# Residue changes in a minibinder against thioredoxin

The target is thioredoxin from the Terrabacteria group.

Target sequence: MVPVTDAELAAALDTGHLVLLDLWAPWCAPCRQVAPVLVSLANRYAGRVKVVKVDVDQNPRTATQFDARSIPTLVLLHRGTTVRTIVGAQPEPVLAGAIDAALASAH

Starting binder sequence: MLEKLKRKNKEVLKEFKKVLAENKLPPESDVEIFERFYDIAVDLFFEALDEVPNIEKNKKLRRELHDALDDVQAKMWKAFDKRWNERQ

A model of the two together, with the target as the first chain:
């Protein structure tokens, strides 16, 4: 997973790969619960999905842009356009299903 | 508001577990069941936030409402994993 700041976000999203954006904070227990799932997904989808994370306490512009009123918020983007927003920590099969659906529709 | 949300969350969790246990379709369809019920829990959380005047200035209540969502999420995750692993 790649940590990204407000200033780096546009470049991180400028890719042909599907992007899974994790909006998180260190104090958030569900964010810590989903972190190992995101690591597993980053490995599982290597070469097809780029997993990035943004600390919302340090990067308020990104938090506002994606309406992160609750964390974690997971955003699937293709070429900078939001495909799906997922609120909350979810099990790996559920997130994998969302990624697979997004990969199918991205083309 | 908090006790109302917690009560509604208990109902969501109970129905989720029932529908999950009764599902005879392939395990992949459990994903759709999780998504459907979790969307309800998320909607209840945002509804609760929206009904409180000046919620942005009441950090304690906002945190407590969020904790309620986190709690039902964790319980749904645990029930889903148990069922998912049983069916593999």
């Amino acid at each position: 997973m790649v940590p990204v700041t407000d200033a780096e976000l546009a470049a991180a999203l400028d890719t042909g790969h599907l992007v899974l954006l994790d909006l998180w904070a260190p104090w958030c227990a569900p964010c810590r619960q989903v972190a190992p799932v995101l690591v597993s997904l980053a490995n599982r989808y290597a070469g097809r999905v780029k997993v990035v994370k943004v600390d919302v306490d340090q990067n308020p512009r990104t938090a506002t842009q994606f309406d992160a009123r609750s964390i974690p918020t997971l955003v699937l983007l293709h070429r900078g356009t939001t495909v799906r927003t997922i609120v909350g920590a979810q099990p790996e099969p559920v997130l994998a299903g969302a990624i697979d659906a997004a990969l199918a529709s991205a083309h | 508001m908090l006790e109302k949300l917690k009560r509604k969350n208990k109902e969501v969790l109970k129905e989720f577990k029932k529908v999950l246990a009764e599902n005879k379709l392939p395990p992949e369809s459990d994903v759709e069941i999780f998504e459907r019920f979790y969307d309800i829990a998320v909607d209840l959380f945002f509804e609760a936030l929206d009904e409180v005047p000046n919620i942005e200035k009441n950090k304690k209540l906002r945190r407590e409402l969020h904790d309620a969502l986190d709690d039902v999420q964790a319980k749904m995750w645990k029930a889903f994993d148990k069922r998912w692993n049983e069916r593999q």

Every structure and outcome here comes from computational prediction, not from an assay.

## Variant 1: A74->F

Binder A74, in helix 3, has no consistent contact with the target. Changing it to phenylalanine is predicted to be neutral, so the starting design remains the baseline. The new ring reaches target Q33, but resting against a polar side chain probably buries too little nonpolar surface to matter.

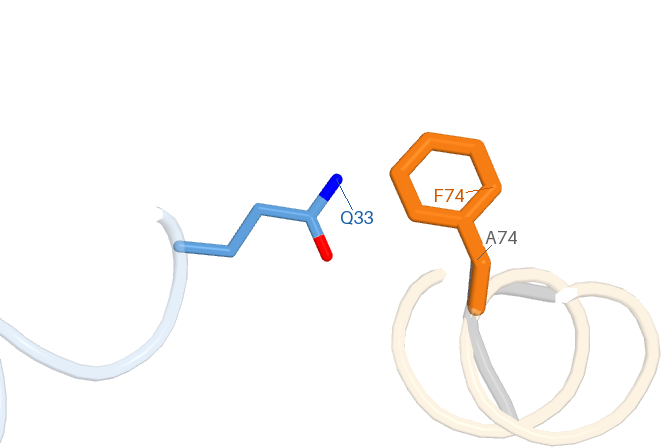
A74->F beside target Q33, with the old side chain in gray, the new one in orange and the target in blue. These views use one predicted model apiece and draw its polar contacts as dashes; the text counts only contacts that most of the models share.

## Variant 2: V42->T

In helix 2, binder V42 lies against target V87. Threonine here is predicted to be strongly deleterious and is not kept. T42 still touches V87, while binder Y38 gains a hydrogen bond to the backbone of target A89 and binder Q73 loses contact with that residue. Threonine has nearly the shape of valine, so the likely cost is burying a hydroxyl in a nonpolar contact.

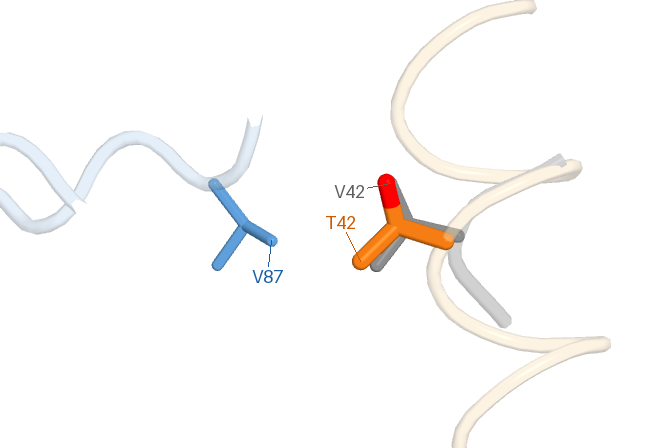
V42->T shown with target V87.

## Variant 3: L44->A

Binder L44 belongs to helix 2 and does not steadily touch the target. Trimming it to alanine is predicted to be beneficial, and this variant becomes the baseline. A44 makes no lasting contact either, and binder H66 loses its hydrogen bonds to target S70 and the I71 backbone. The contacts do not explain the gain.

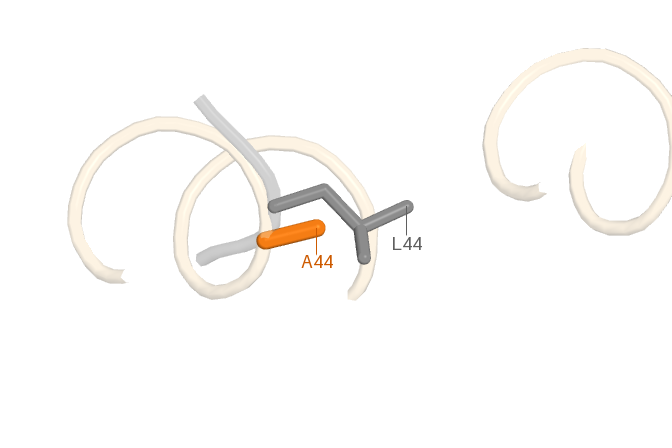
L44->A, with no target residue near enough to draw.

## Variant 4: E35->L

Binder E35, in helix 2, forms a salt bridge with target R84 and touches V94. The change to leucine is predicted to be severely deleterious, and the baseline stands. The binder can no longer be placed reliably on the target. Leucine cannot pair with arginine, which suggests that the charge pair helps to position this helix.

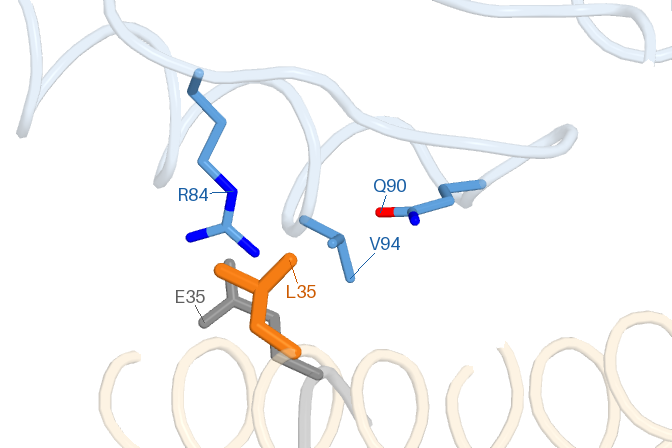
E35->L with target R84, Q90 and V94.

## Variant 5: F80->S

From helix 3, binder F80 covers target P91, P93 and V94. Serine is predicted to be highly deleterious, so F80 stays. No trustworthy bound arrangement emerges for the variant. A small polar side chain presumably leaves this nonpolar patch of proline and valine uncovered.

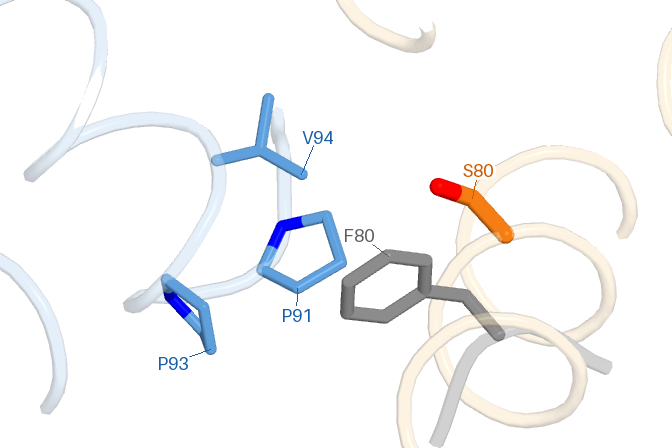
F80->S next to target P91, P93 and V94.

## Variant 6: F34->M

Binder F34, in helix 2, sits against target Q90, P91 and V94. Replacing it with methionine is predicted to be deleterious, and the change is dropped. M34 keeps P91 and V94 but loses Q90, and binder E35 loses V94. Binder Y38 shifts its hydrogen bond from the backbone of target V87 to that of A89, and binder H66 regains its bond to target S70. A flexible chain probably fills this site less completely than a flat ring, although both are hydrophobic.

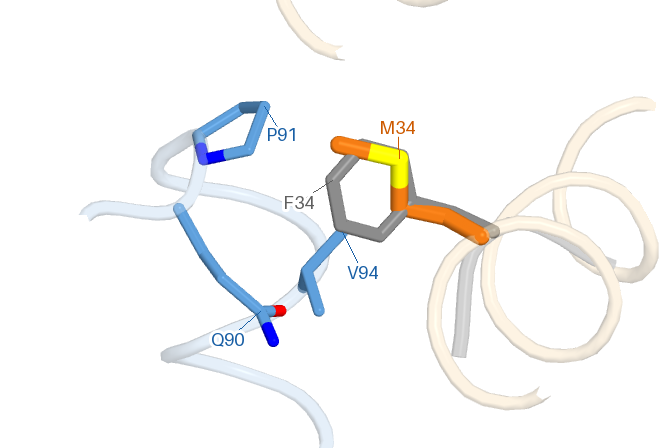
F34->M among target Q90, P91 and V94.

## Variant 7: F45->L

Binder F45 extends from helix 2 to target S70. The prediction for leucine is deleterious, which leaves the baseline as it is. L45 only grazes S70, so the shorter side chain seems unable to span the gap that the ring fills.

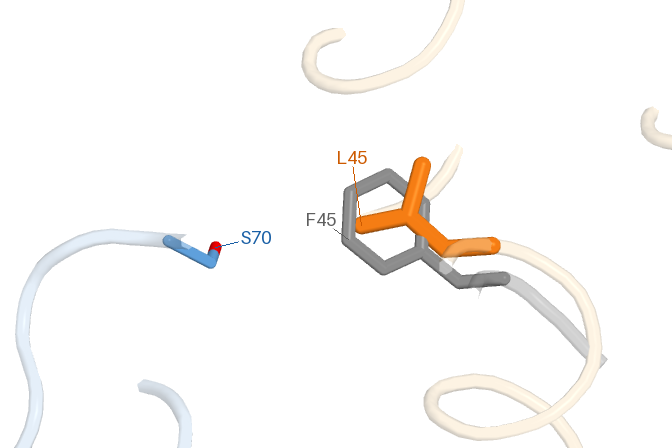
F45->L beside target S70.

## Variant 8: F80->Y

This change adds a hydroxyl to binder F80, the helix 3 ring on target P91, P93 and V94. It is predicted to be strongly deleterious and is discarded. As with serine, the binder's placement becomes uncertain. An aromatic ring is apparently not sufficient: the hydroxyl may crowd the site or be buried without a hydrogen-bonding partner.

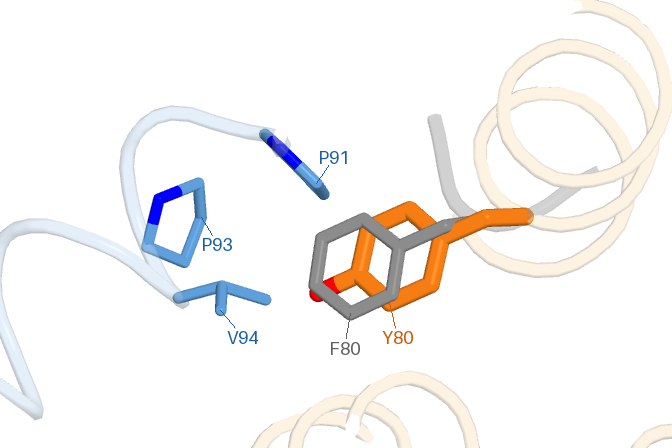
F80->Y with target P91, P93 and V94.

## Variant 9: W84->D

Near the end of helix 3, binder W84 rests on target P93. Aspartate is predicted to be very deleterious, and tryptophan is retained. The variant has no dependable bound position. Proline rings stack well against aromatic faces, and a small charged group probably cannot replace that interaction.

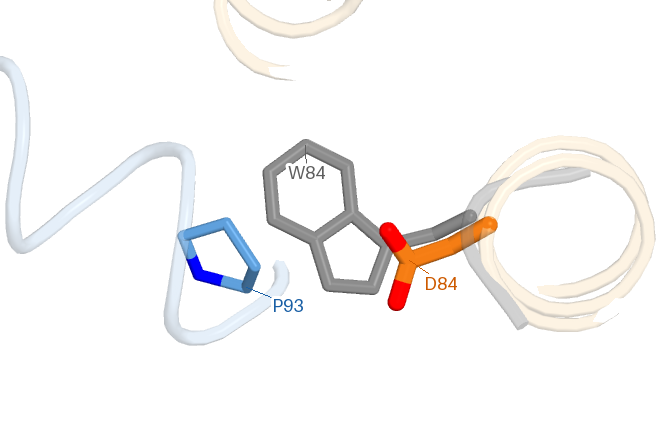
W84->D near target P93, with the variant laid onto the earlier design's pose.

## Variant 10: Q73->K

In the baseline, binder Q73 of helix 3 touches target A89 and hydrogen-bonds to its backbone and to target Q33. A lysine here is predicted to be severely deleterious and is not carried forward. The modelled complex is too uncertain to read new contacts from. Glutamine's amide both donates and accepts hydrogen bonds, whereas lysine only donates and brings a charge that may be costly to bury.

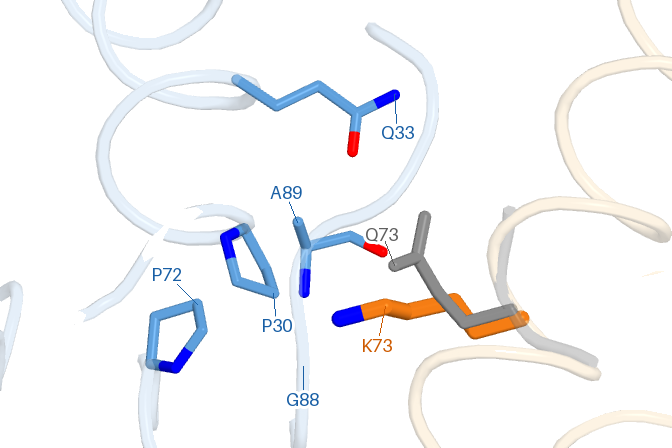
Q73->K with target P30, Q33, P72, G88 and A89.

## Variant 11: F46->I

Binder F46, in helix 2, contacts target R69 and V87. Isoleucine is predicted to be deleterious, so the baseline holds. I46 loses V87 and only brushes R69. Binder L49 now meets R69, and binder H66 bonds to the backbone of target I71, but these gains apparently do not make up for the ring's reach.

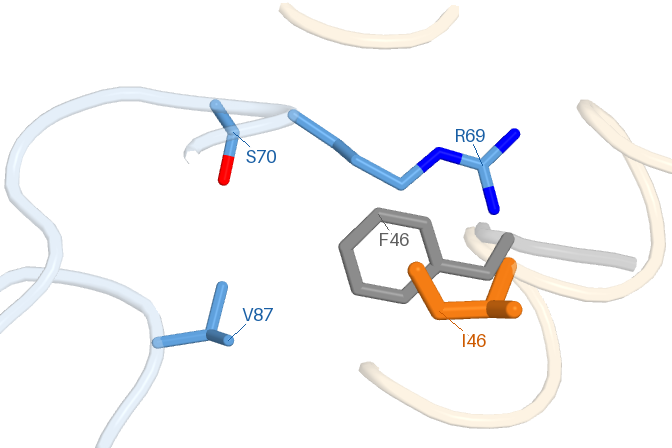
F46->I beside target R69, S70 and V87.

## Variant 12: H66->Q

Binder H66, in helix 3, lies against target S70 without hydrogen-bonding to it in the baseline. The change to glutamine is predicted to be beneficial and joins L44->A in the new baseline. Q66 forms a hydrogen bond with S70, and binder R62 gains one to the backbone of target R69. The flexible amide may meet this polar loop at a better angle than the rigid imidazole.

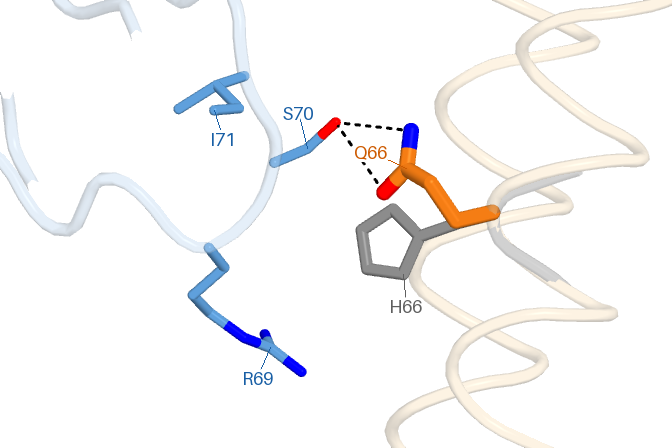
H66->Q with target R69, S70 and I71.

## Variant 13: F46->Y

Tyrosine replaces binder F46, the helix 2 ring that spans target R69 and V87. The effect is predicted to be deleterious, and F46 remains. Y46 keeps R69 but, like isoleucine, loses V87. That shared loss suggests that reaching the valine matters, and the hydroxyl may steer the ring away from it.

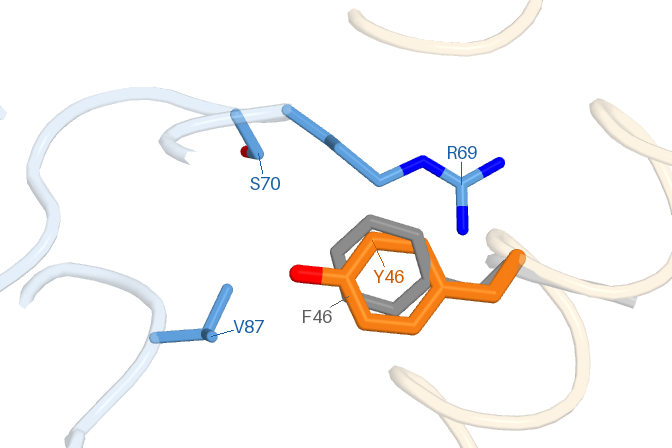
F46->Y next to target R69, S70 and V87.

## Variant 14: Y38->A

Binder Y38, in helix 2, touches target V87 and Q90 and hydrogen-bonds to the V87 backbone. Cutting it back to alanine is predicted to be beneficial, so the baseline now carries Y38->A, L44->A and H66->Q. A38 scarcely reaches Q90. Binder Q73 leaves target A89 and bonds to the V87 backbone instead, while binder E35 loses its contact with target V94. One reading is that removing the bulky ring lets the helices settle differently, with Q73 taking over the backbone bond.

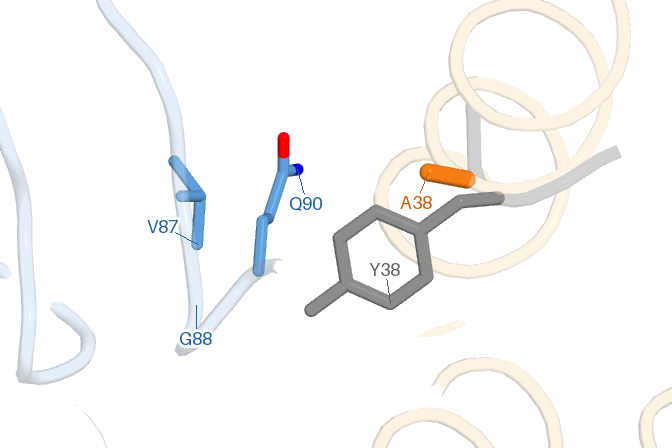
Y38->A with target V87, G88 and Q90.

## Variant 15: D81->E

Binder D81, in helix 3, makes only marginal contact with target P91. Lengthening it to glutamate is predicted to be neutral, and the baseline keeps D81. E81 touches P91 just as lightly, as might be expected when the charge is preserved at the edge of an interface.

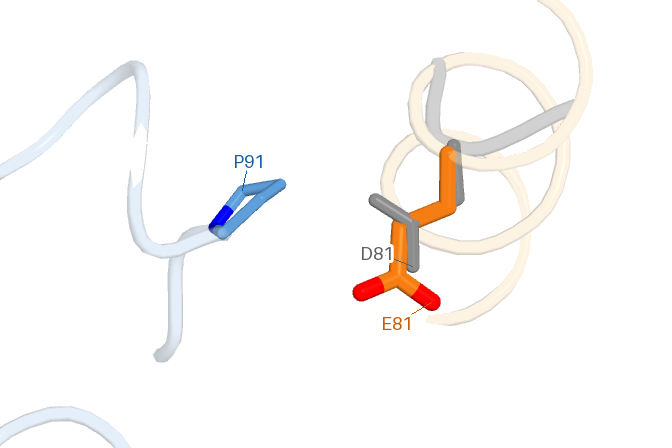
D81->E near target P91.

## Variant 16: D70->S

In helix 3, binder D70 leans on target P30. Serine at this position is predicted to be deleterious and is set aside. The new side chain hardly meets P30. Its shorter reach is a plausible cause, though the loss of negative charge could also contribute.

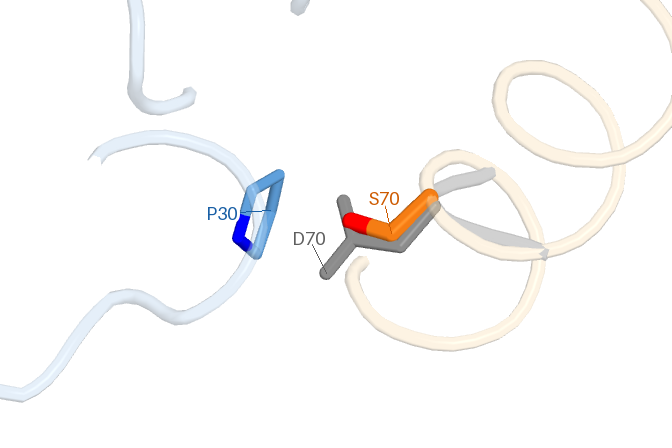
D70->S beside target P30.

## Variant 17: D81->F

Phenylalanine takes the place of binder D81, the helix 3 residue that skims target P91. This change is predicted to be deleterious, and the baseline is unaltered. F81 lies against both P91 and P93 of the target, so the added contacts do not account for the result. Since glutamate is tolerated, this peripheral position may prefer an acidic or otherwise polar residue.

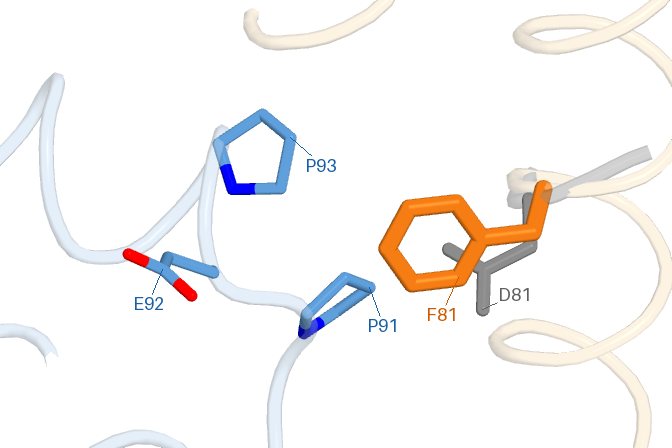
D81->F with target P91, E92 and P93.

## Variant 18: F34->R

Binder F34, the helix 2 ring against target Q90, P91 and V94, becomes arginine. The change is predicted to be strongly deleterious and is rejected. R34 hydrogen-bonds to Q90 and keeps V94 but loses P91, and binder F46 loses target V87. The new bond probably cannot repay the cost of a charge in a largely nonpolar site. Together with the milder loss for methionine, this points to a need for both hydrophobicity and a ring's shape.

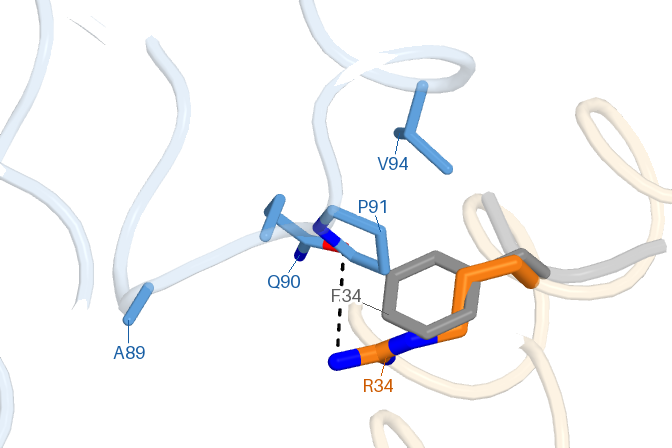
F34->R among target A89, Q90, P91 and V94.

## The resulting design

The best design is variant 14, which combines Y38->A, L44->A and H66->Q. It is predicted to be far better than the starting design, and its interface is modelled with confidence.

Final binder sequence: MLEKLKRKNKEVLKEFKKVLAENKLPPESDVEIFERFADIAVDAFFEALDEVPNIEKNKKLRRELQDALDDVQAKMWKAFDKRWNERQ

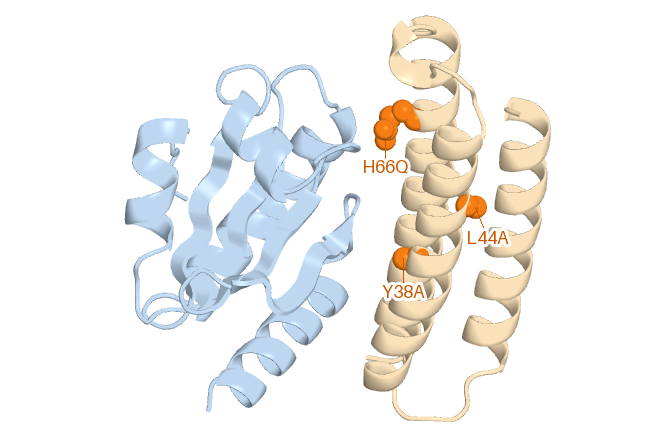
The whole final complex, with the target in pale blue, the binder in pale orange and the side chains that differ from the start as orange spheres.

## What this target wants from a binder

The predictions favor hydrophobic, mainly aromatic cover over target P91, P93 and V94, supplied by binder F34, F80 and W84. Binder V31 joins this cluster, and W77 reaches from target Q33, V34 and V37 to the A89–P91 loop, though no variant tests either position. At target V87, the predictions prefer nonpolar binder V42 and the ring of F46, which also reaches target R69. The neighboring binder F45 fares better as a ring than as leucine.

Around these nonpolar contacts, the favored polar residues are an acid at binder position 35 facing target R84, glutamine at 66 for target S70, and glutamine at 73 for the target backbone. Aspartate is preferred to serine at binder position 70, beside target P30. Binder D50 and R62 engage target R69 through a salt bridge and a backbone hydrogen bond, respectively, but their contributions are untested. Alanine is favored over the original larger residues at binder positions 38 and 44.

The predictions argue against adding hydroxyls or charges to the nonpolar contacts, replacing the binder's rings at 34, 45, 46, 80 and 84, removing the acid at 35, or putting lysine at 73. They also give no reward for extra contact alone: phenylalanine at binder position 74 or 81 touches more of the target, yet is predicted to be neutral at the first and deleterious at the second.